Target: DUF1834 domain-containing protein, from Arcobacteraceae.

Target sequence: MQEYEEELKKTLKSVTDNVDTYFGEFSSLNDIKIDPKKMPAIYVDFLGENPINSYQQKLSFSLYLVAASFSKNEKTRDEKRYDIYSLIKEVNKTLHLKPILESEPIKLKSSKKILDAKAQNAYLVIFKKDIEFNIETNLLEGEDFE

Starting binder sequence: GVWEAFRKIDRFLKSLAGPEDMASVREVRRKIDLYERIYRNTGDPALRLRLTELIAYKLKKLFFQIRRNVGVSSDQYLEFWRLFHEAQALM

Here is the predicted structure of the unmutated complex.
């Protein structure tokens, strides 16, 4: 699991340098303070694994796509909001039908806006993008008929 | 049927393979022939399923072996999975 998360982060660094593991940064709106040097950002959250059959399992991830505006000017805020659309587009382009290590092609699931609000020092837009891909299990490793 | 689908994958992999993978390609083909014979001579549904699962597994491992050794294009990567899913649907 760890190697898939690390490779996913590495792949996403082609979109932005600010790619990190999600540790609940957006669980409380009141305490969010945004560092301008770390925007736009992508946070990677491993959601779990589910067996498909005796030789495959599905890995599921959420990606938190974050853009922020530090201006009170309404025109500038609109321009920064459109930065989130560009971020979504670049993530889709980067991941669409691509492998992570030896996986099946990534399936892009949903993209939903989960936050559009003022934080302490910025206007923040966050989309949650769900992805999944199938990997081999090791249940058949070493089995053979002779 | 499923065995024709497996052989289609094997032929595709043979077309991708370099010299260092040809022994593996031949061995997987030998296993396809052997497992099909066992499959056709058993009435046990569990054994039939296991034989096809093992061939699917071997073909996937061979594909990634070839990819490591000589590389594959994006189109070849997607074609493998298209063929693989066709075979899975028949298992």

Nothing here was measured in a laboratory: the structures, and every effect on binding, are a model's predictions.

## Mutant 1: Y77M

Problem: The first mutant makes one change to the starting design, Y77M on helix 4 of the binder. Can methionine stand in for tyrosine here?

Solution: It performs about level in silico, so Y77 stays. In the starting design, Y77 packs against the target's P99 and P105 and hydrogen-bonds to the backbone of S103 and E104. M77 keeps only the contact with P99. Elsewhere, binder K61 swaps its salt bridge with target E136 for one with E102, and F64 reaches P99. Methionine is still hydrophobic enough to suit a proline, which may partly make up for the lost hydrogen bonds.

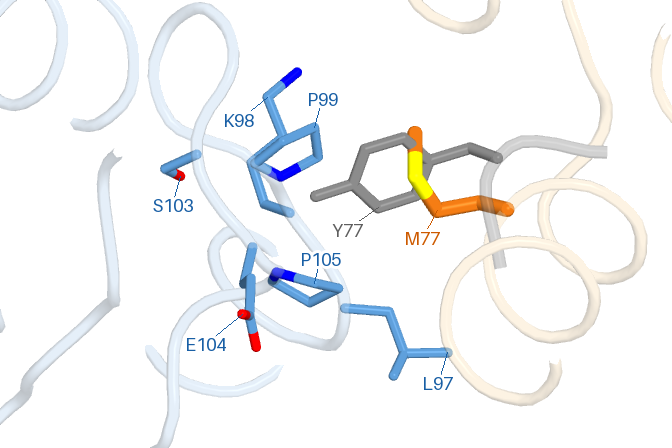
Y77M near target residues P99, S103, E104 and P105, with the old side chain in gray, the new one in orange and the target in blue. Each close-up shows one of several predicted models, with close polar atoms joined by dashes; the discussion ignores those that don't recur across predictions.

## Mutant 2: Y35I

Problem: Y35 sits on helix 2. What happens when isoleucine, greasy but not aromatic, takes its place?

Solution: The change is predicted to impair binding badly, and the running best is kept. Y35 hydrogen-bonds to target D144 and to the backbone of F145, and also packs against F145. The model cannot place I35 reliably, so its own contacts are unknown. A likely reason for the drop is that isoleucine's side chain cannot hydrogen-bond and has no aromatic ring to offer F145.

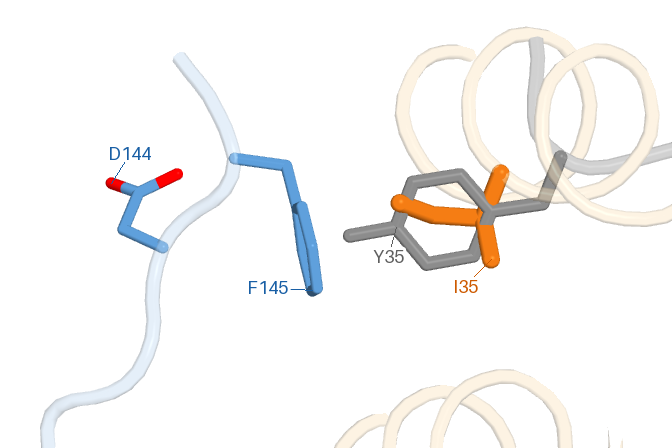
Y35I near target residues D144 and F145.

## Mutant 3: R50H and Q88H

Problem: Two histidines arrive together, R50H on helix 3 and Q88H on helix 4. Does the pair help or hurt?

Solution: This mutant underperforms in silico, so neither change is carried forward. R50 forms a salt bridge with target E143 and packs on L140 and F145; Q88 hydrogen-bonds to target Y55 and Q56. Neither histidine is placed with confidence. Histidine is shorter than arginine and mostly uncharged at neutral pH, which may weaken the pairing with E143, but the pair was not separated and the blame cannot be divided.

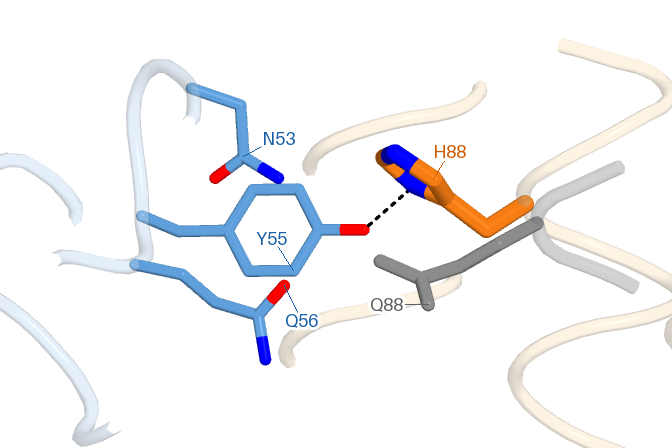
Q88H near target residues N53, Y55 and Q56.

## Mutant 4: K61R

Problem: On helix 3, K61R trades one positive charge for another. Is the larger arginine any different?

Solution: Predicted binding is about unchanged, and K61 remains in the running best. K61 has a salt bridge with target E136; R61 keeps it and adds a second with E102. Because the positive charge is preserved, near-equivalence is reasonable, though the extra salt bridge brings no visible benefit.

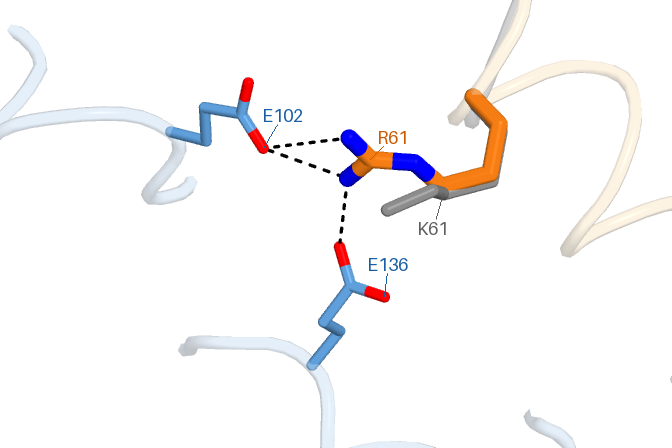
K61R near target residues E102 and E136.

## Mutant 5: V28I

Problem: V28I adds a little bulk to helix 2. Would that matter?

Solution: The mutant comes out roughly even with the running best, which keeps V28. Neither V28 nor I28 has a lasting contact with the target. The one gain is elsewhere, where binder K61 now also packs on target E136. Two similar hydrophobic residues away from the interface would be expected to behave much alike.

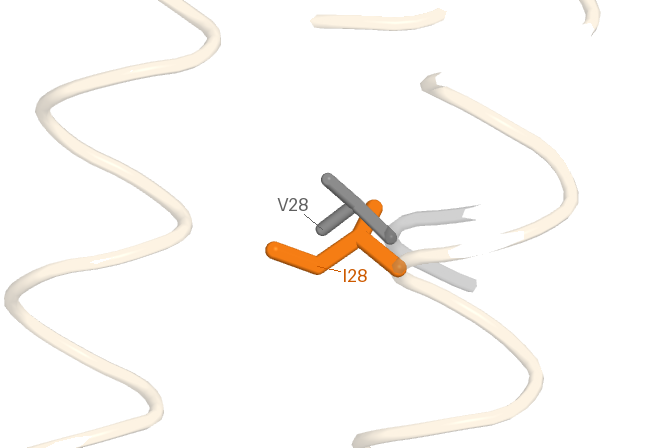
V28I, with no target residue close enough to be drawn.

## Mutant 6: K31M and Y35R

Problem: Helix 2 takes two changes at once: K31M removes a positive charge and Y35R introduces one. Does the exchange balance?

Solution: No; the mutant is predicted to impair binding, and both original residues stay. K31 forms salt bridges with target D144 and E146 and hydrogen-bonds to the backbone of F145, beside the Y35 contacts already described. Neither new side chain has a dependable modelled position. Moving the charge does not appear to replace a lysine and an aromatic residue, but the two effects cannot be told apart.

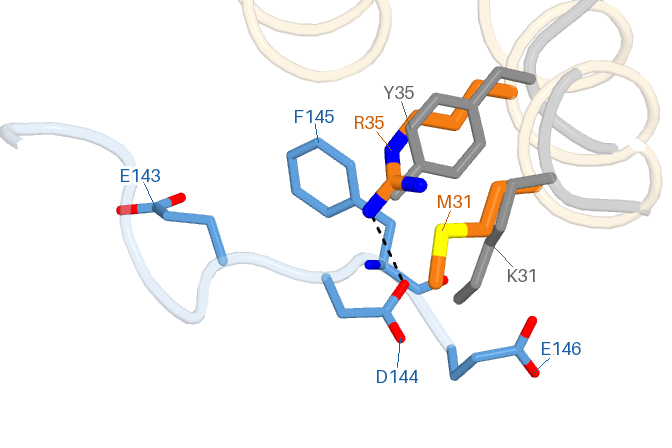
Y35R and K31M near target residues E143, D144, F145 and E146.

## Mutant 7: Y35D and H85Q

Problem: Y35D puts an acid on helix 2, while H85Q changes a polar residue on helix 4. How does the combination fare?

Solution: It underperforms by a wide margin in silico, and the running best is unchanged. Y35 loses its place beside target D144 and F145, and H85 its hydrogen bond to E104; the model is unsure where either replacement sits. An acid facing D144 would probably be repelled, although H85Q may also contribute.

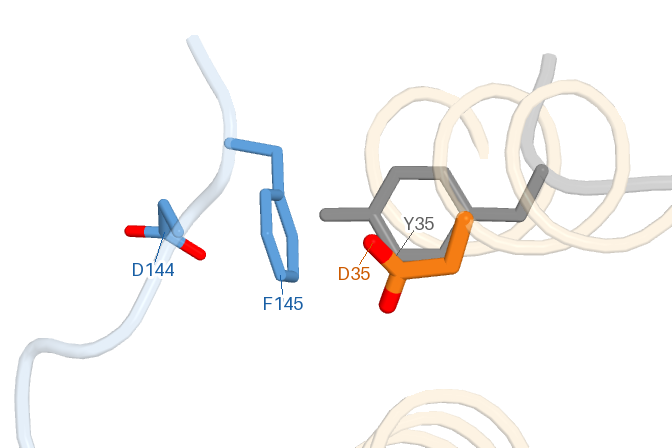
Y35D near target residues D144 and F145.

## Mutant 8: K31G and K61A

Problem: Two lysines are cut back, K31G on helix 2 and K61A on helix 3. Can the binder spare them?

Solution: Together these changes are predicted to impair binding severely, so both lysines are kept. K31 pairs with target D144 and E146, and K61 with E136. Glycine and alanine have no charge to offer those acids, which probably explains much of the loss. How much belongs to each position is unknown, and neither new residue is confidently placed.

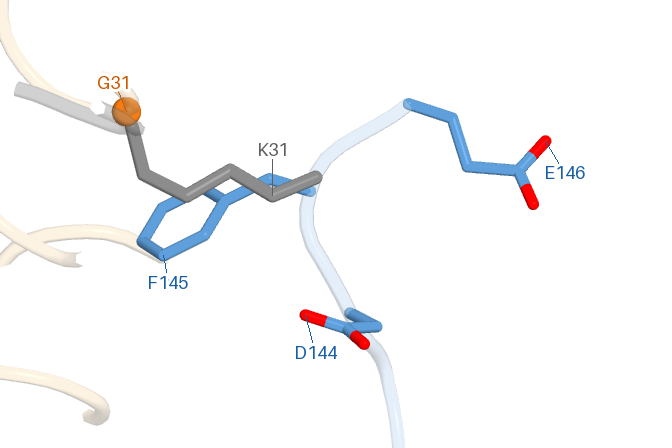
K31G near target residues D144, F145 and E146.

## Mutant 9: I9V

Problem: I9V trims a hydrophobic residue on helix 1. Can so small a change be felt?

Solution: Yes: this mutant outperforms the running best in silico and replaces it, so V9 is carried forward. Neither I9 nor V9 has a steady contact with the target. On helix 3, however, binder K60 gains a hydrogen bond to the backbone of target Y55. Any benefit is presumably indirect, and the contacts do not show how V9 would cause it.

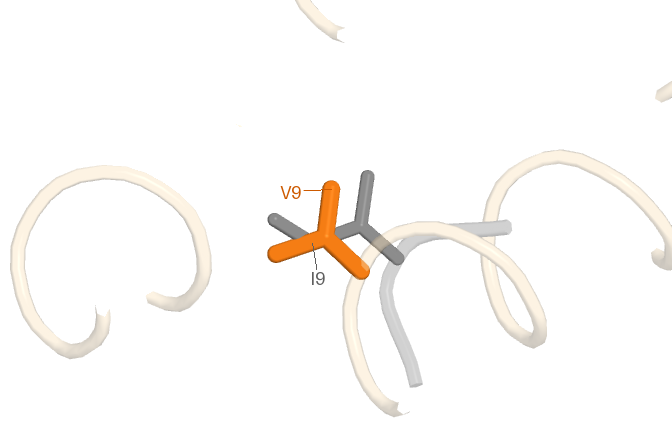
I9V, with no target residue close enough to be drawn.

## Mutant 10: K58H and K60D

Problem: With V9 in place, K58H and K60D remove two lysines from helix 3, and the second reverses the charge. What follows?

Solution: Predicted binding stays about the same, and the running best keeps both lysines. K58's salt bridge with target D144 gives way to a slight touch of H58 on E143. K60 loses its hydrogen bond to the Y55 backbone, and D60 sits near the like-charged E136. Binder K31 also loses contacts with F145 and E146, while Y57 gains a hydrogen bond to the backbone of E141 and H85 packs on E104. These gains may offset the losses, but the contacts alone would not have foretold a draw.

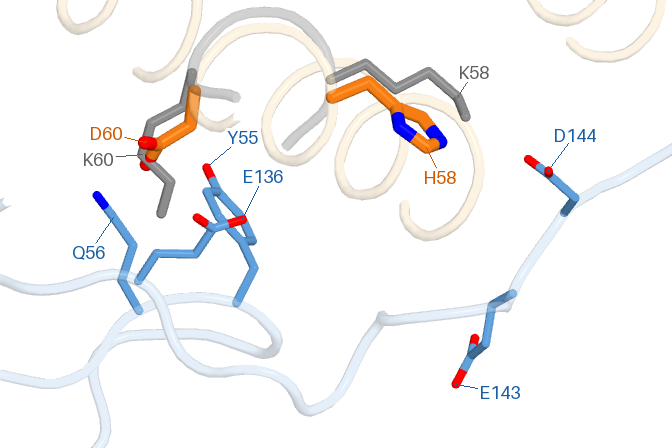
K60D and K58H near target residues Y55, Q56, E136, E143 and D144.

## Mutant 11: K31F

Problem: K31F, alone on helix 2, swaps a charged chain for an aromatic one. Could a ring do the job?

Solution: The mutant falls far below the running best in silico, so K31 stays. Its salt bridges with target D144 and E146 and its hydrogen bond to the F145 backbone disappear; F31 merely packs on D144. Neighboring Y35 also loses its hydrogen bond to D144. The likely reason is plain: phenylalanine cannot neutralize acids.

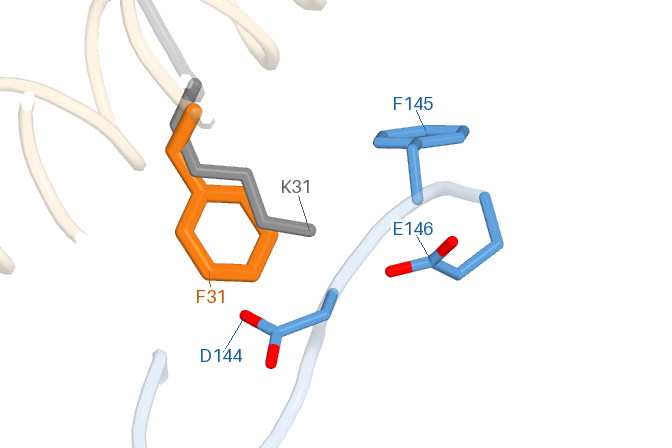
K31F near target residues D144, F145 and E146.

## Mutant 12: K58T

Problem: K58T shortens a helix 3 lysine to a small polar residue. Is polarity enough?

Solution: Apparently not, as the change is predicted to impair binding strongly, and K58 is retained. The salt bridge with target D144 is lost and T58 finds no lasting partner. K31 loses its links to E146 and the F145 backbone too, though binder I38 gains packing on F145. Threonine is short and uncharged, so it probably cannot serve this acidic stretch. Still, H58 held level when paired with D60, so the salt bridge may matter less in some contexts.

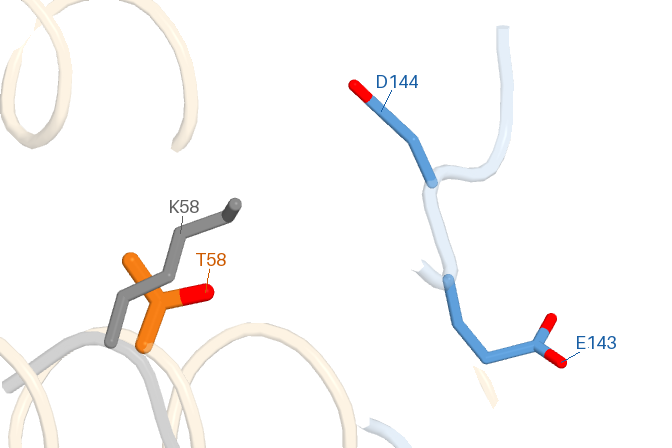
K58T near target residues E143 and D144.

## Mutant 13: E53K

Problem: E53K reverses a charge on helix 3. Does the target accept it?

Solution: The mutant does far worse in silico, and E53 stays. Yet K53 keeps both of E53's contacts, a hydrogen bond to target S54 and packing on Y55. The losses lie nearby: A56 no longer packs on Y55, Y57 leaves E136, and K60 drops its hydrogen bond to the Y55 backbone. The reversed charge may disturb this region, but the direct contacts do not explain so large a fall.

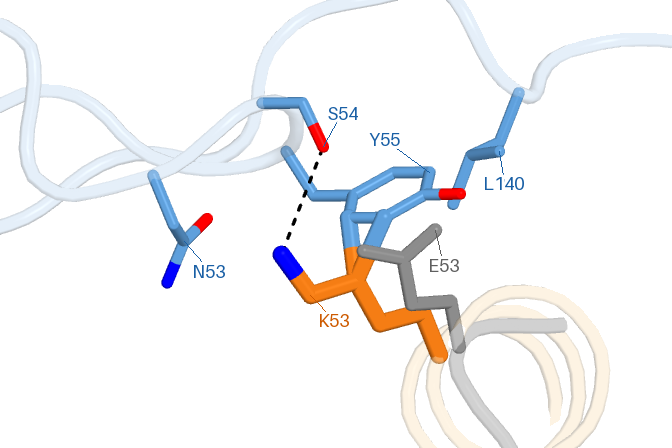
E53K near target residues N53, S54, Y55 and L140.

## Mutant 14: Y35V and F64M

Problem: Y35V on helix 2 and F64M on helix 3 both replace rings with aliphatic chains. Are the rings needed?

Solution: The double mutant is predicted to impair binding greatly, so both rings remain. Y35 serves target D144 and F145, while F64 packs on E102. The model settles on no clear position for V35 or M64. Valine lacks tyrosine's ring and hydrogen-bonding group, a probable part of the problem; the share due to F64M is unknown.

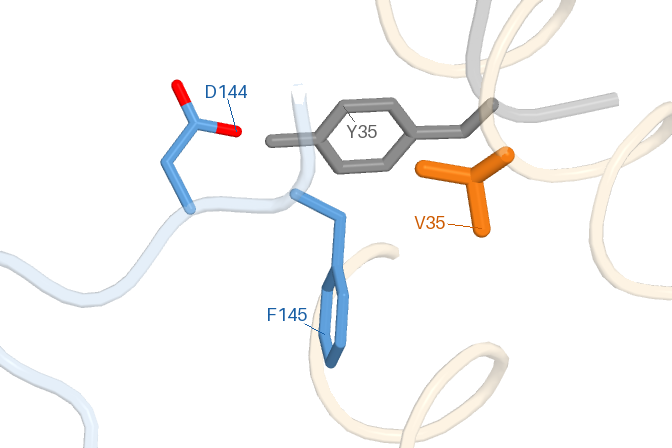
Y35V near target residues D144 and F145.

## Mutant 15: D10L and K60Q

Problem: D10L turns an acid on helix 1 into a hydrophobic residue, and K60Q makes a helix 3 lysine neutral. Is this pair worth keeping?

Solution: It is predicted to improve binding, and L10 and Q60 join V9 in the running best. Position 10 touches no target residue before or after. Q60 keeps K60's hydrogen bond to the Y55 backbone and its packing on E136, and adds a hydrogen bond to Q56. Glutamine's polar end plausibly suits Q56, but D10L could also be responsible.

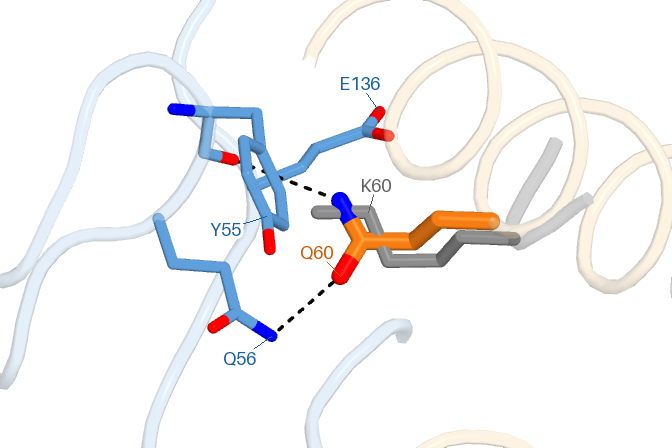
K60Q near target residues Y55, Q56 and E136.

## Mutant 16: E20A

Problem: E20A removes a charge from helix 2. Does the binder notice?

Solution: Hardly: the mutant and the running best are close to equal in silico, and E20 is kept. Position 20 has no steady target contact with either residue. K61 gains a hydrogen bond to target N138, without a clear effect on the outcome. Distance from the target probably accounts for the tolerance.

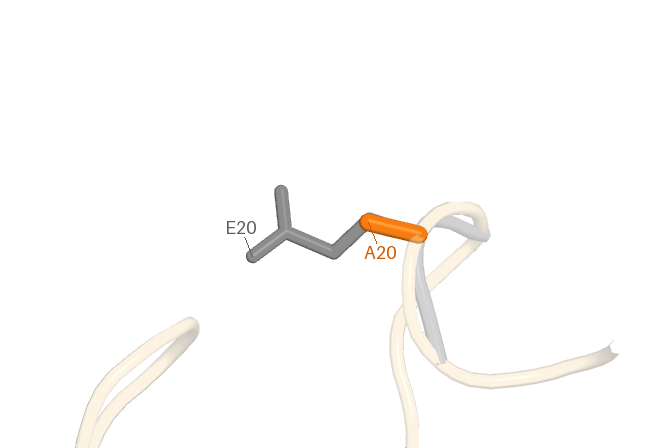
E20A, with no target residue close enough to be drawn.

## Mutant 17: Y35I and F64K

Problem: Y35I returns, now with F64K on helix 3. Can a new lysine near acids compensate?

Solution: This mutant underperforms heavily in silico, and neither change is adopted. I35 still packs on target F145 but loses both hydrogen bonds. K64 gives up F64's contact with S103 and gains salt bridges with E102 and E136. Meanwhile K58 loses its salt bridge with D144. The new charge pairs evidently do not rescue the mutant, perhaps because I35 cannot replace tyrosine's polar contacts.

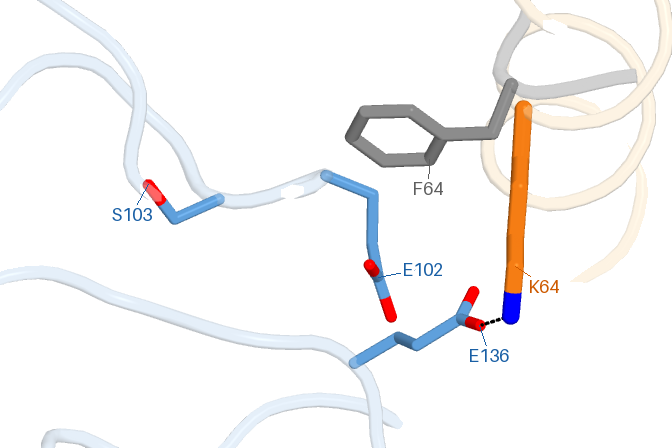
F64K near target residues E102, S103 and E136.

## Mutant 18: Y57I and H85S

Problem: Y57I on helix 3 and H85S on helix 4 both shrink a side chain. Is there room to spare?

Solution: The pair is predicted to impair binding, so Y57 and H85 stay. I57 still packs on target Y55 and L140, but loses E141, including the hydrogen bond to its backbone. S85 no longer reaches E104, and Q60 loses Q56 and E136. Smaller side chains probably cover less of the target here, though the two changes remain entangled.

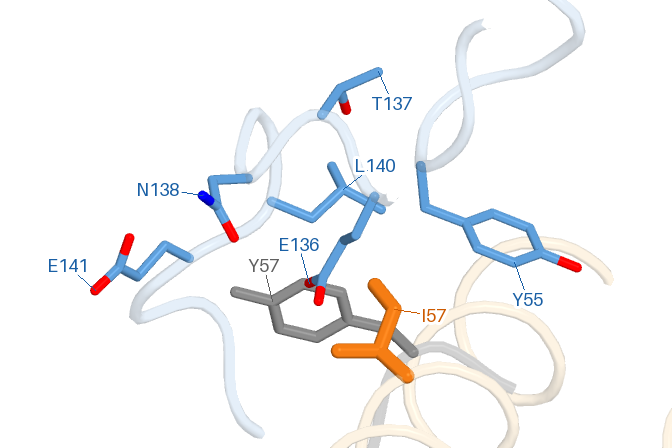
Y57I near target residues Y55, E136, L140 and E141.

## Mutant 19: E53R

Problem: E53R again puts a positive charge on helix 3, this time as arginine. Does it behave differently from lysine?

Solution: It also falls far short of the running best in silico, and E53 remains. R53 packs on target Y55 but loses the hydrogen bond to S54. Y57 gains contacts with E136, while K31 loses the F145 backbone and Q60 its packing on E136. With both basic residues failing, a positive charge seems unwelcome here, although the contacts do not show exactly why.

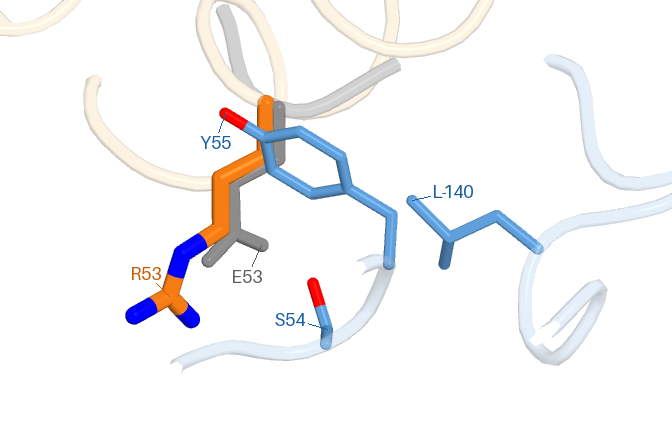
E53R near target residues S54, Y55 and L140.

## The overall best

The best design carries I9V, D10L and K60Q, and is predicted to bind far better than the starting design.

Final binder sequence: GVWEAFRKVLRFLKSLAGPEDMASVREVRRKIDLYERIYRNTGDPALRLRLTELIAYKLQKLFFQIRRNVGVSSDQYLEFWRLFHEAQALM

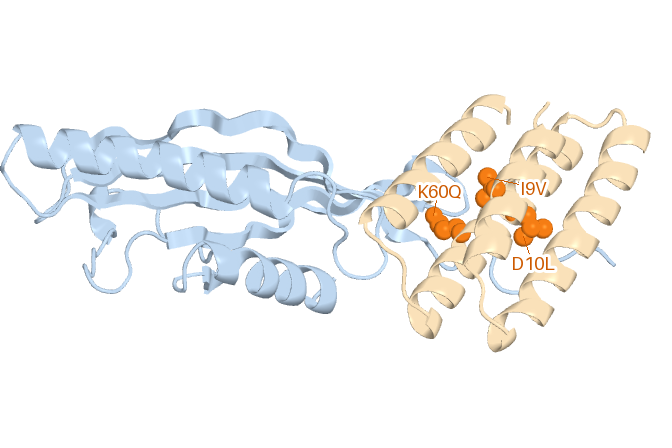
The whole final complex, with the target in pale blue, the binder in pale orange and the changed side chains I9V, D10L and K60Q as orange spheres.

## What this target wants from a binder

The predictions favor a binder that answers the target's acidic loop, D144 to E146, with positive charge and one well-placed tyrosine. K31 should stay a lysine: phenylalanine fails alone, and methionine and glycine fail in company. Y35 should keep both its ring and its hydrogen-bonding group; isoleucine fails alone, and arginine, aspartate and valine fail in pairs. K58 favors a long positive chain over threonine, with the caution that histidine held level beside K60D.

Around target Y55, E53 should not become lysine or arginine. Position 60 seems best served by a neutral polar chain such as glutamine, which reaches Q56, though its gain came together with D10L. K61 can be arginine; losing its charge is risky, but was tested only alongside K31G.

Bulk and polarity at Y57 and H85, and the original R50 and Q88, look worth keeping, on evidence from paired changes only. F64 is likewise unresolved. Y77 tolerates methionine. Away from the interface, V28I and E20A make little difference, while I9V shows that a distant change can still help in the model.